L61 of the target is a greasy leucine in a helical patch that also carries charge: D37 and E65 are acidic, while R50, R53 and K62 are basic. The target is a PH domain-containing protein from Tenacibaculum, and the sequence shown may be only one domain of it. A binder here has to cover the leucines and answer the charges around them.

Target sequence: MELNIYNDTENKVIQIRSFKELDMWISHINYITNECDVLAKISSNLIKNRNLRDSLLLMILKNSEILTKLYKVRNETENLNECDDVACNSFYLDEHESTRLLYLKHIETYRVLKQKVLLCLLKK

The binder is a 66-residue minibinder that meets this patch with two helices. Helix 1 runs past D37, L57 and R53; helix 2 lies over L58, L61 and E65.

Starting binder sequence: MSKIIKILKKIAKILKEKKIKNNSPFAKAIKKEIKKQIKALKKSDDPTAKEIMKVLKIILKILEDN

Structures and binding outcomes alike are computed here, not measured. Each design changes the template, meaning the best binder so far, and replaces it only if predicted to bind better. The first template is the starting binder.

## Design 1: L8F

Does L8F, a mutation in the binder's helix 1, make it bind the target better?

Result: No, predicted binding stays about the same, so the template is unchanged. L8 rests against target S64, and F8 does too. Nearby, I7 trades T33 for N30 and L67, and K10 gains an H-bond to N34, while M1 loses Y71 and I14 loses L57. The gains and losses may roughly cancel.

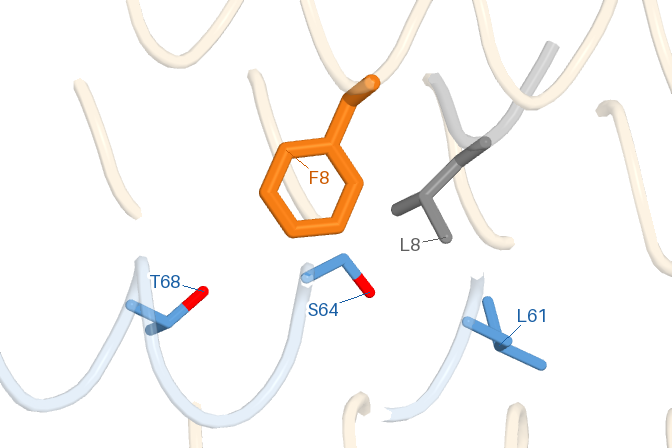
Close-up of L8F near target residues L61, S64 and T68, with the old side chain gray, the new one orange and the target blue. Throughout, dashed lines are the polar contacts of just the one model drawn; the text counts only contacts that most of the models share.

## Design 2: E33Y

Could E33Y, in the binder's helix 2, weaken the interaction with the target?

Result: Yes, it likely weakens it, and by a large margin; the template stays. E33 lies along target L61 and K62, though its negative charge is also close to that of E65. The model cannot place Y33 reliably. A bulky aromatic ring probably suits this spot poorly, even though it removes the like charge.

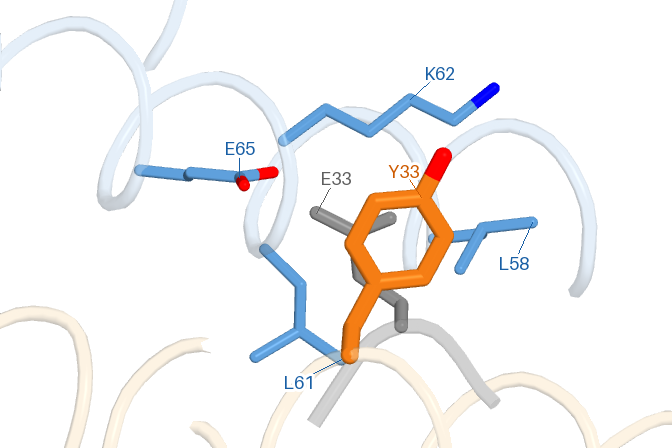
Close-up of E33Y near target residues L58, L61, K62 and E65.

## Design 3: L8A

Does L8A leave the binding affinity of the binder intact?

Result: No, predicted affinity drops sharply, and the template is kept. L8 touches target S64; for A8 the model offers no dependable position. Alanine is nonpolar like leucine but much smaller. Since the large F8 holds its own, the likely problem is lost bulk.

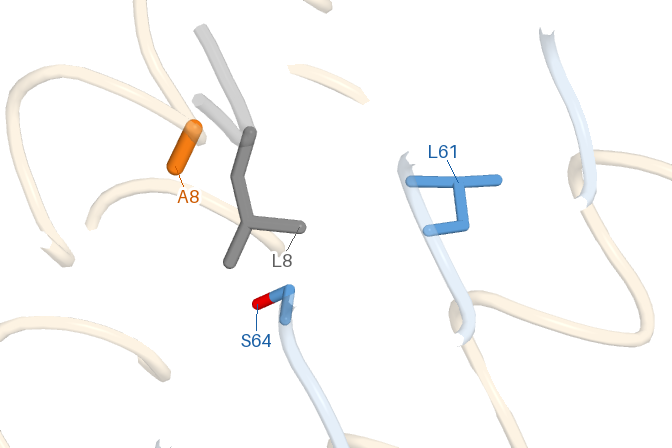
Close-up of L8A near target residues L61 and S64.

## Design 4: K18F

Is the K18F variant, changed toward the far end of helix 1, worth pursuing for binding?

Result: No, it is predicted to bind far worse, so the template stands. K18 lies against target R53, a positive charge facing another. F18 still rests on R53 and no longer repels it, yet the design fails. Contact and relief from repulsion are evidently not enough; perhaps an uncharged ring gives the arginine too little in return.

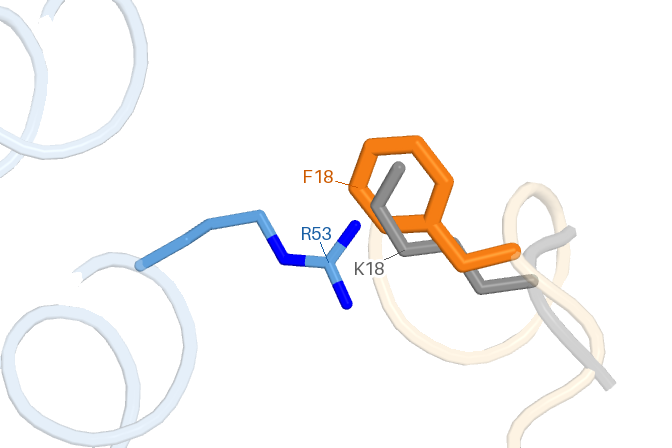
Close-up of K18F near target residue R53.

## Design 5: Q37I

Does Q37I, in helix 2, make the binder bind the target better?

Result: No, it is expected to bind far worse, and the template does not change. Q37's side chain H-bonds to the backbone of target L61 and also lies against E65. Isoleucine cannot make that H-bond, and its modelled position is not trustworthy. Losing a polar partner for the backbone is the likely cost.

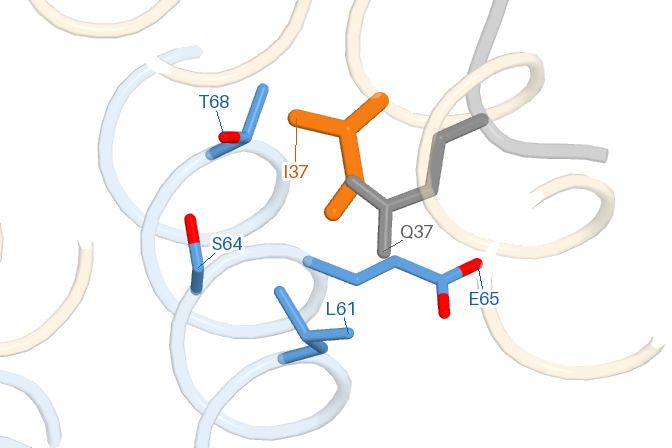
Close-up of Q37I near target residues L61, S64, E65 and T68.

## Design 6: M1Q

Could M1Q, in the loop before helix 1, weaken the interaction with the target?

Result: Yes, it likely weakens it, though not drastically; the template remains. M1 covers the ring of target Y71. Q1 makes only slight contact with Y71 and N75. A polar side chain is probably a poorer partner for an aromatic ring than greasy methionine.

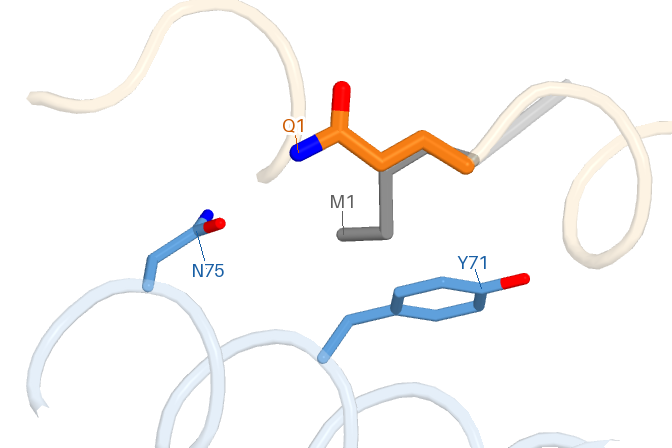
Close-up of M1Q near target residues Y71 and N75.

## Design 7: K36R

Does K36R, in helix 2, leave the binding affinity of the binder intact?

Result: No, predicted affinity drops by a large amount, so the template is retained. K36 forms a salt bridge with target E65. Arginine carries the same positive charge, but the model finds no reliable place for it. Charge alone would not foretell this loss, and the contacts do not explain it.

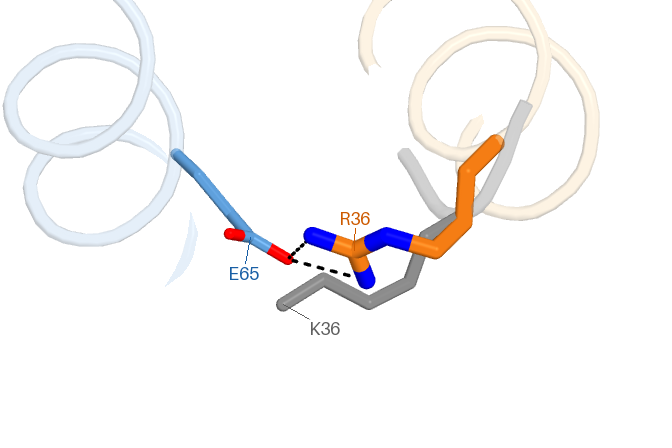
Close-up of K36R near target residue E65.

## Design 8: F26R

Is the F26R variant, changed at the start of helix 2, worth pursuing for binding?

Result: No, the prediction is far worse binding, and the template holds. F26 sits on target D54 and L57. R26 could in principle attract D54, yet it has no well-defined modelled position. The likely loss is the greasy cover over L57, which a charged side chain replaces poorly.

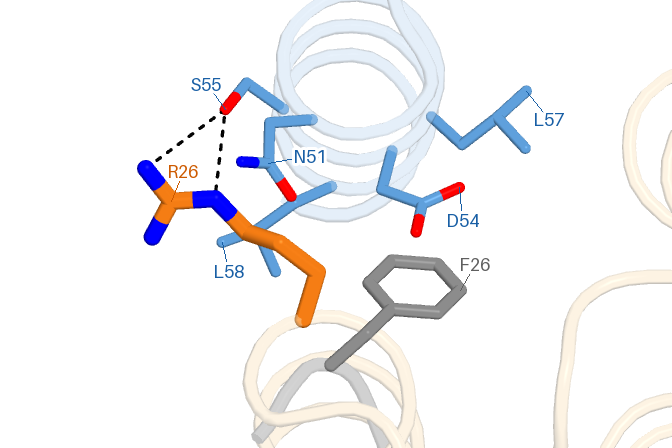
Close-up of F26R near target residues N51, D54, S55, L57 and L58.

## Design 9: E33F

Does E33F make the binder bind the target better?

Result: No, it is predicted to bind far worse; the template is still the starting binder. E33 touches target L61 and K62 and sits near the like charge of E65. F33, like Y33 before it, cannot be placed with confidence. With or without a hydroxyl, an aromatic ring seems unwelcome here.

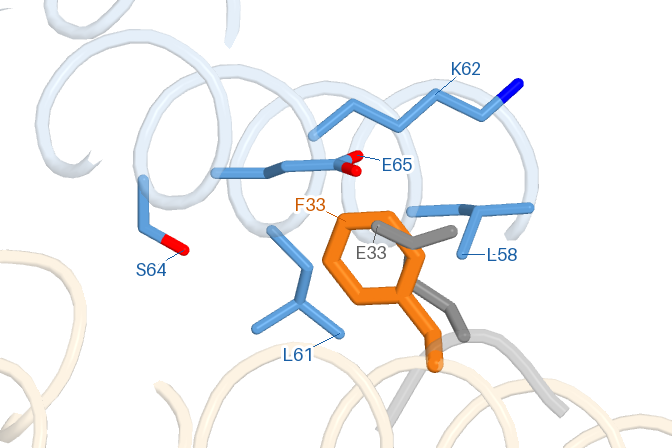
Close-up of E33F near target residues L58, L61, K62, S64 and E65.

## Design 10: K3N

Could K3N, near the start of helix 1, weaken the interaction with the target?

Result: Unlikely; it should strengthen it, and K3N becomes the template. K3 merely lies against target N30, whereas N3 H-bonds to it. Two amide side chains can pair well, which probably suits this uncharged polar spot better than a lysine.

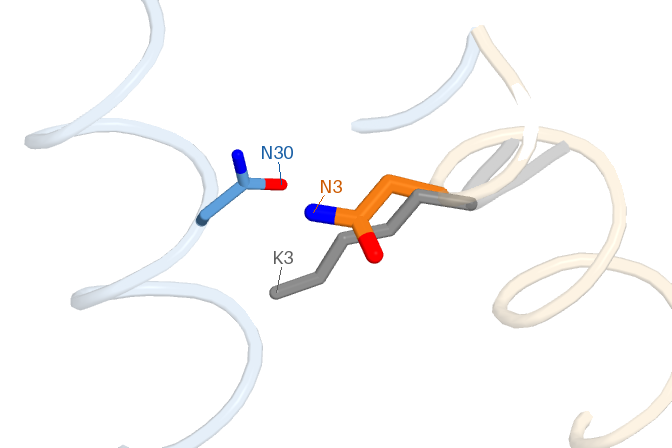
Close-up of K3N near target residue N30.

## Design 11: Q37N

With K3N in the template, does Q37N leave the binding affinity of the binder intact?

Result: No, predicted affinity falls steeply, so the K3N template stays. Q37 H-bonds to the backbone of target L61 and touches E65. N37 keeps the amide group but is shorter, and its modelled position is unreliable. Together with Q37I, this suggests that both polarity and length matter.

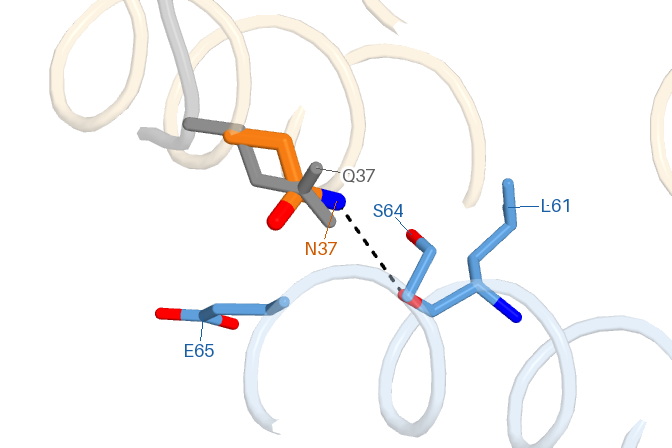
Close-up of Q37N near target residues L61, S64 and E65.

## Design 12: I4M

Is the I4M variant, in helix 1, worth pursuing for binding?

Result: No, it is predicted to bind worse, and K3N remains the template. I4 covers target L67, T68 and Y71. M4 keeps L67 but shifts to T33, N63 and S64, giving up Y71. N3 also swaps its H-bond from N30 to N34, and L8 loses S64. Methionine is greasy too, but more flexible, which may loosen the fit.

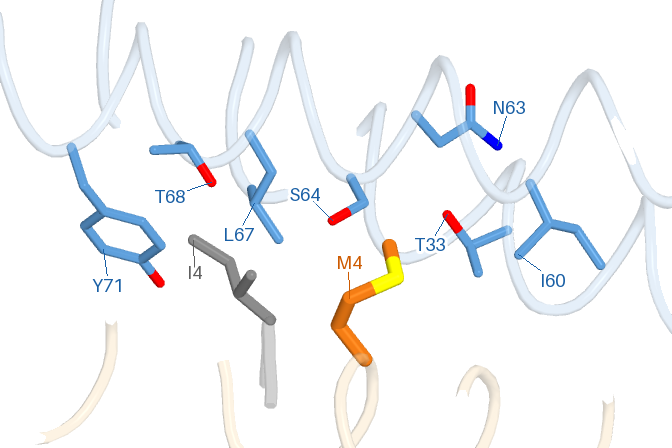
Close-up of I4M near target residues T33, I60, N63, S64, L67, T68 and Y71.

## Design 13: I7K

Does I7K, in helix 1, make the binder bind the target better?

Result: Yes, predicted binding goes up, and K3N + I7K is the new template. I7 touches target T33. K7 keeps that contact and adds a salt bridge with D37. Opposite charges are the likely benefit. Around it, N3 now H-bonds to N34 instead of N30, and I4 moves from T68 and Y71 to T33 and N63.

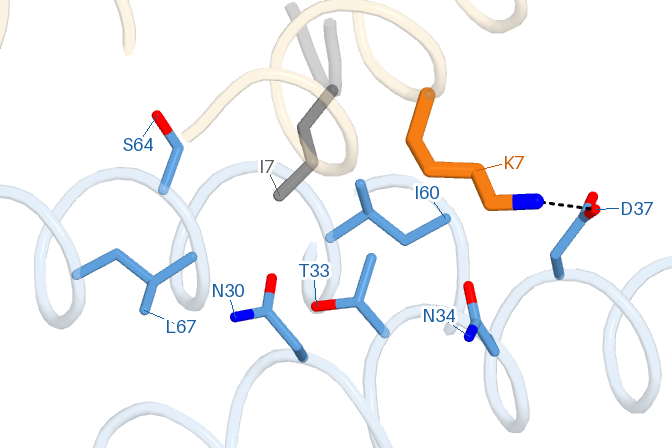
Close-up of I7K near target residues N30, T33, N34, D37, I60, S64 and L67.

## Design 14: K18A

Could K18A weaken the interaction with the target?

Result: Yes, it likely weakens it, and greatly; the K3N + I7K template is kept. K18 sits close to the like charge of target R53. A18 removes that clash, but has no reliable modelled position. As with K18F, simply taking the positive charge away does not help.

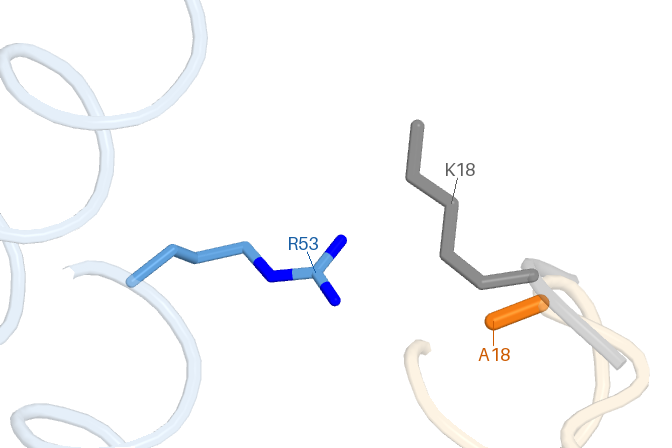
Close-up of K18A near target residue R53.

## Design 15: K18E

Does K18E leave the binding affinity of the binder intact?

Result: No, affinity is actually predicted to increase, and K3N + I7K + K18E becomes the template. K18 faces the like charge of target R53; E18 forms salt bridges with both R50 and R53. Set beside F18 and A18, this suggests that the site rewards a negative charge, not just the absence of a positive one.

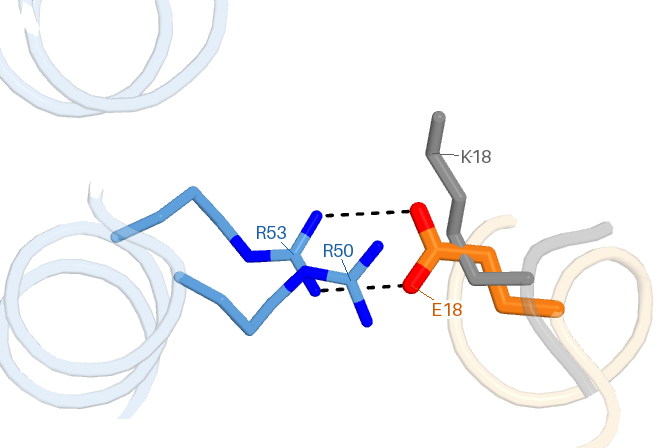
Close-up of K18E near target residues R50 and R53.

## Design 16: E33Q

Is the E33Q variant worth pursuing for binding?

Result: Not for binding; it is predicted to be essentially unchanged, so the template stays. E33 touches target L61 and K62, close to the like charge of E65. Q33 keeps both contacts, adds L58 and H-bonds to E65. However, Q37 loses its H-bond to the backbone of L61, which may offset the gain.

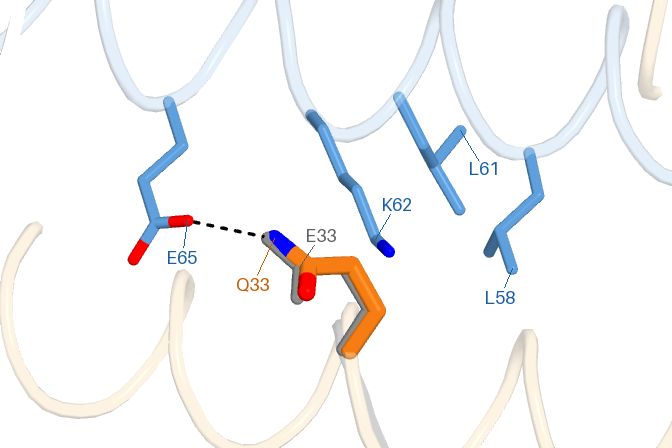
Close-up of E33Q near target residues L58, L61, K62 and E65.

## The best design

The best design carries K3N + I7K + K18E and is predicted to bind far better than the starting binder.

Final binder sequence: MSNIIKKLKKIAKILKEEKIKNNSPFAKAIKKEIKKQIKALKKSDDPTAKEIMKVLKIILKILEDN

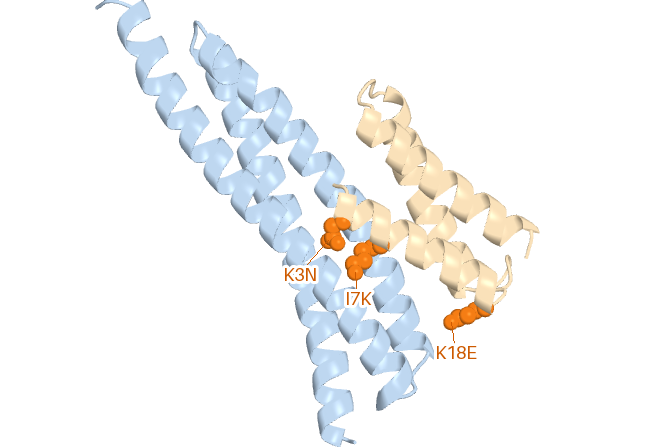
The whole final complex, with the target pale blue, the binder pale orange and the side chains that differ from the start as orange spheres.

## What this target wants from a binder

The predictions favor a greasy core edged with matched charges. F26 should stay aromatic or at least greasy over target L57, since arginine fails there. Position 8 needs bulk: leucine and phenylalanine serve equally, alanine does not. Isoleucine is preferred over methionine at position 4, and methionine over glutamine at position 1, beside Y71. I11, I14 and I30 also cover the target's leucines, but were never varied.

Around that core, the computed gains come from polar partners. Asparagine at position 3 can H-bond to N30 or N34, lysine at position 7 pairs with D37, and glutamate at position 18 pairs with R50 and R53. At position 18, avoid lysine, and do not expect a neutral side chain to be a safe compromise.

On helix 2, the predictions favor keeping Q37, whose length and amide both seem to matter, and K36, whose replacement by arginine fails for unclear reasons. Position 33 accepts glutamate or glutamine but not an aromatic ring. The broad lesson is to give each charge on the target its opposite, keep the leucines covered, and treat even conservative swaps with caution.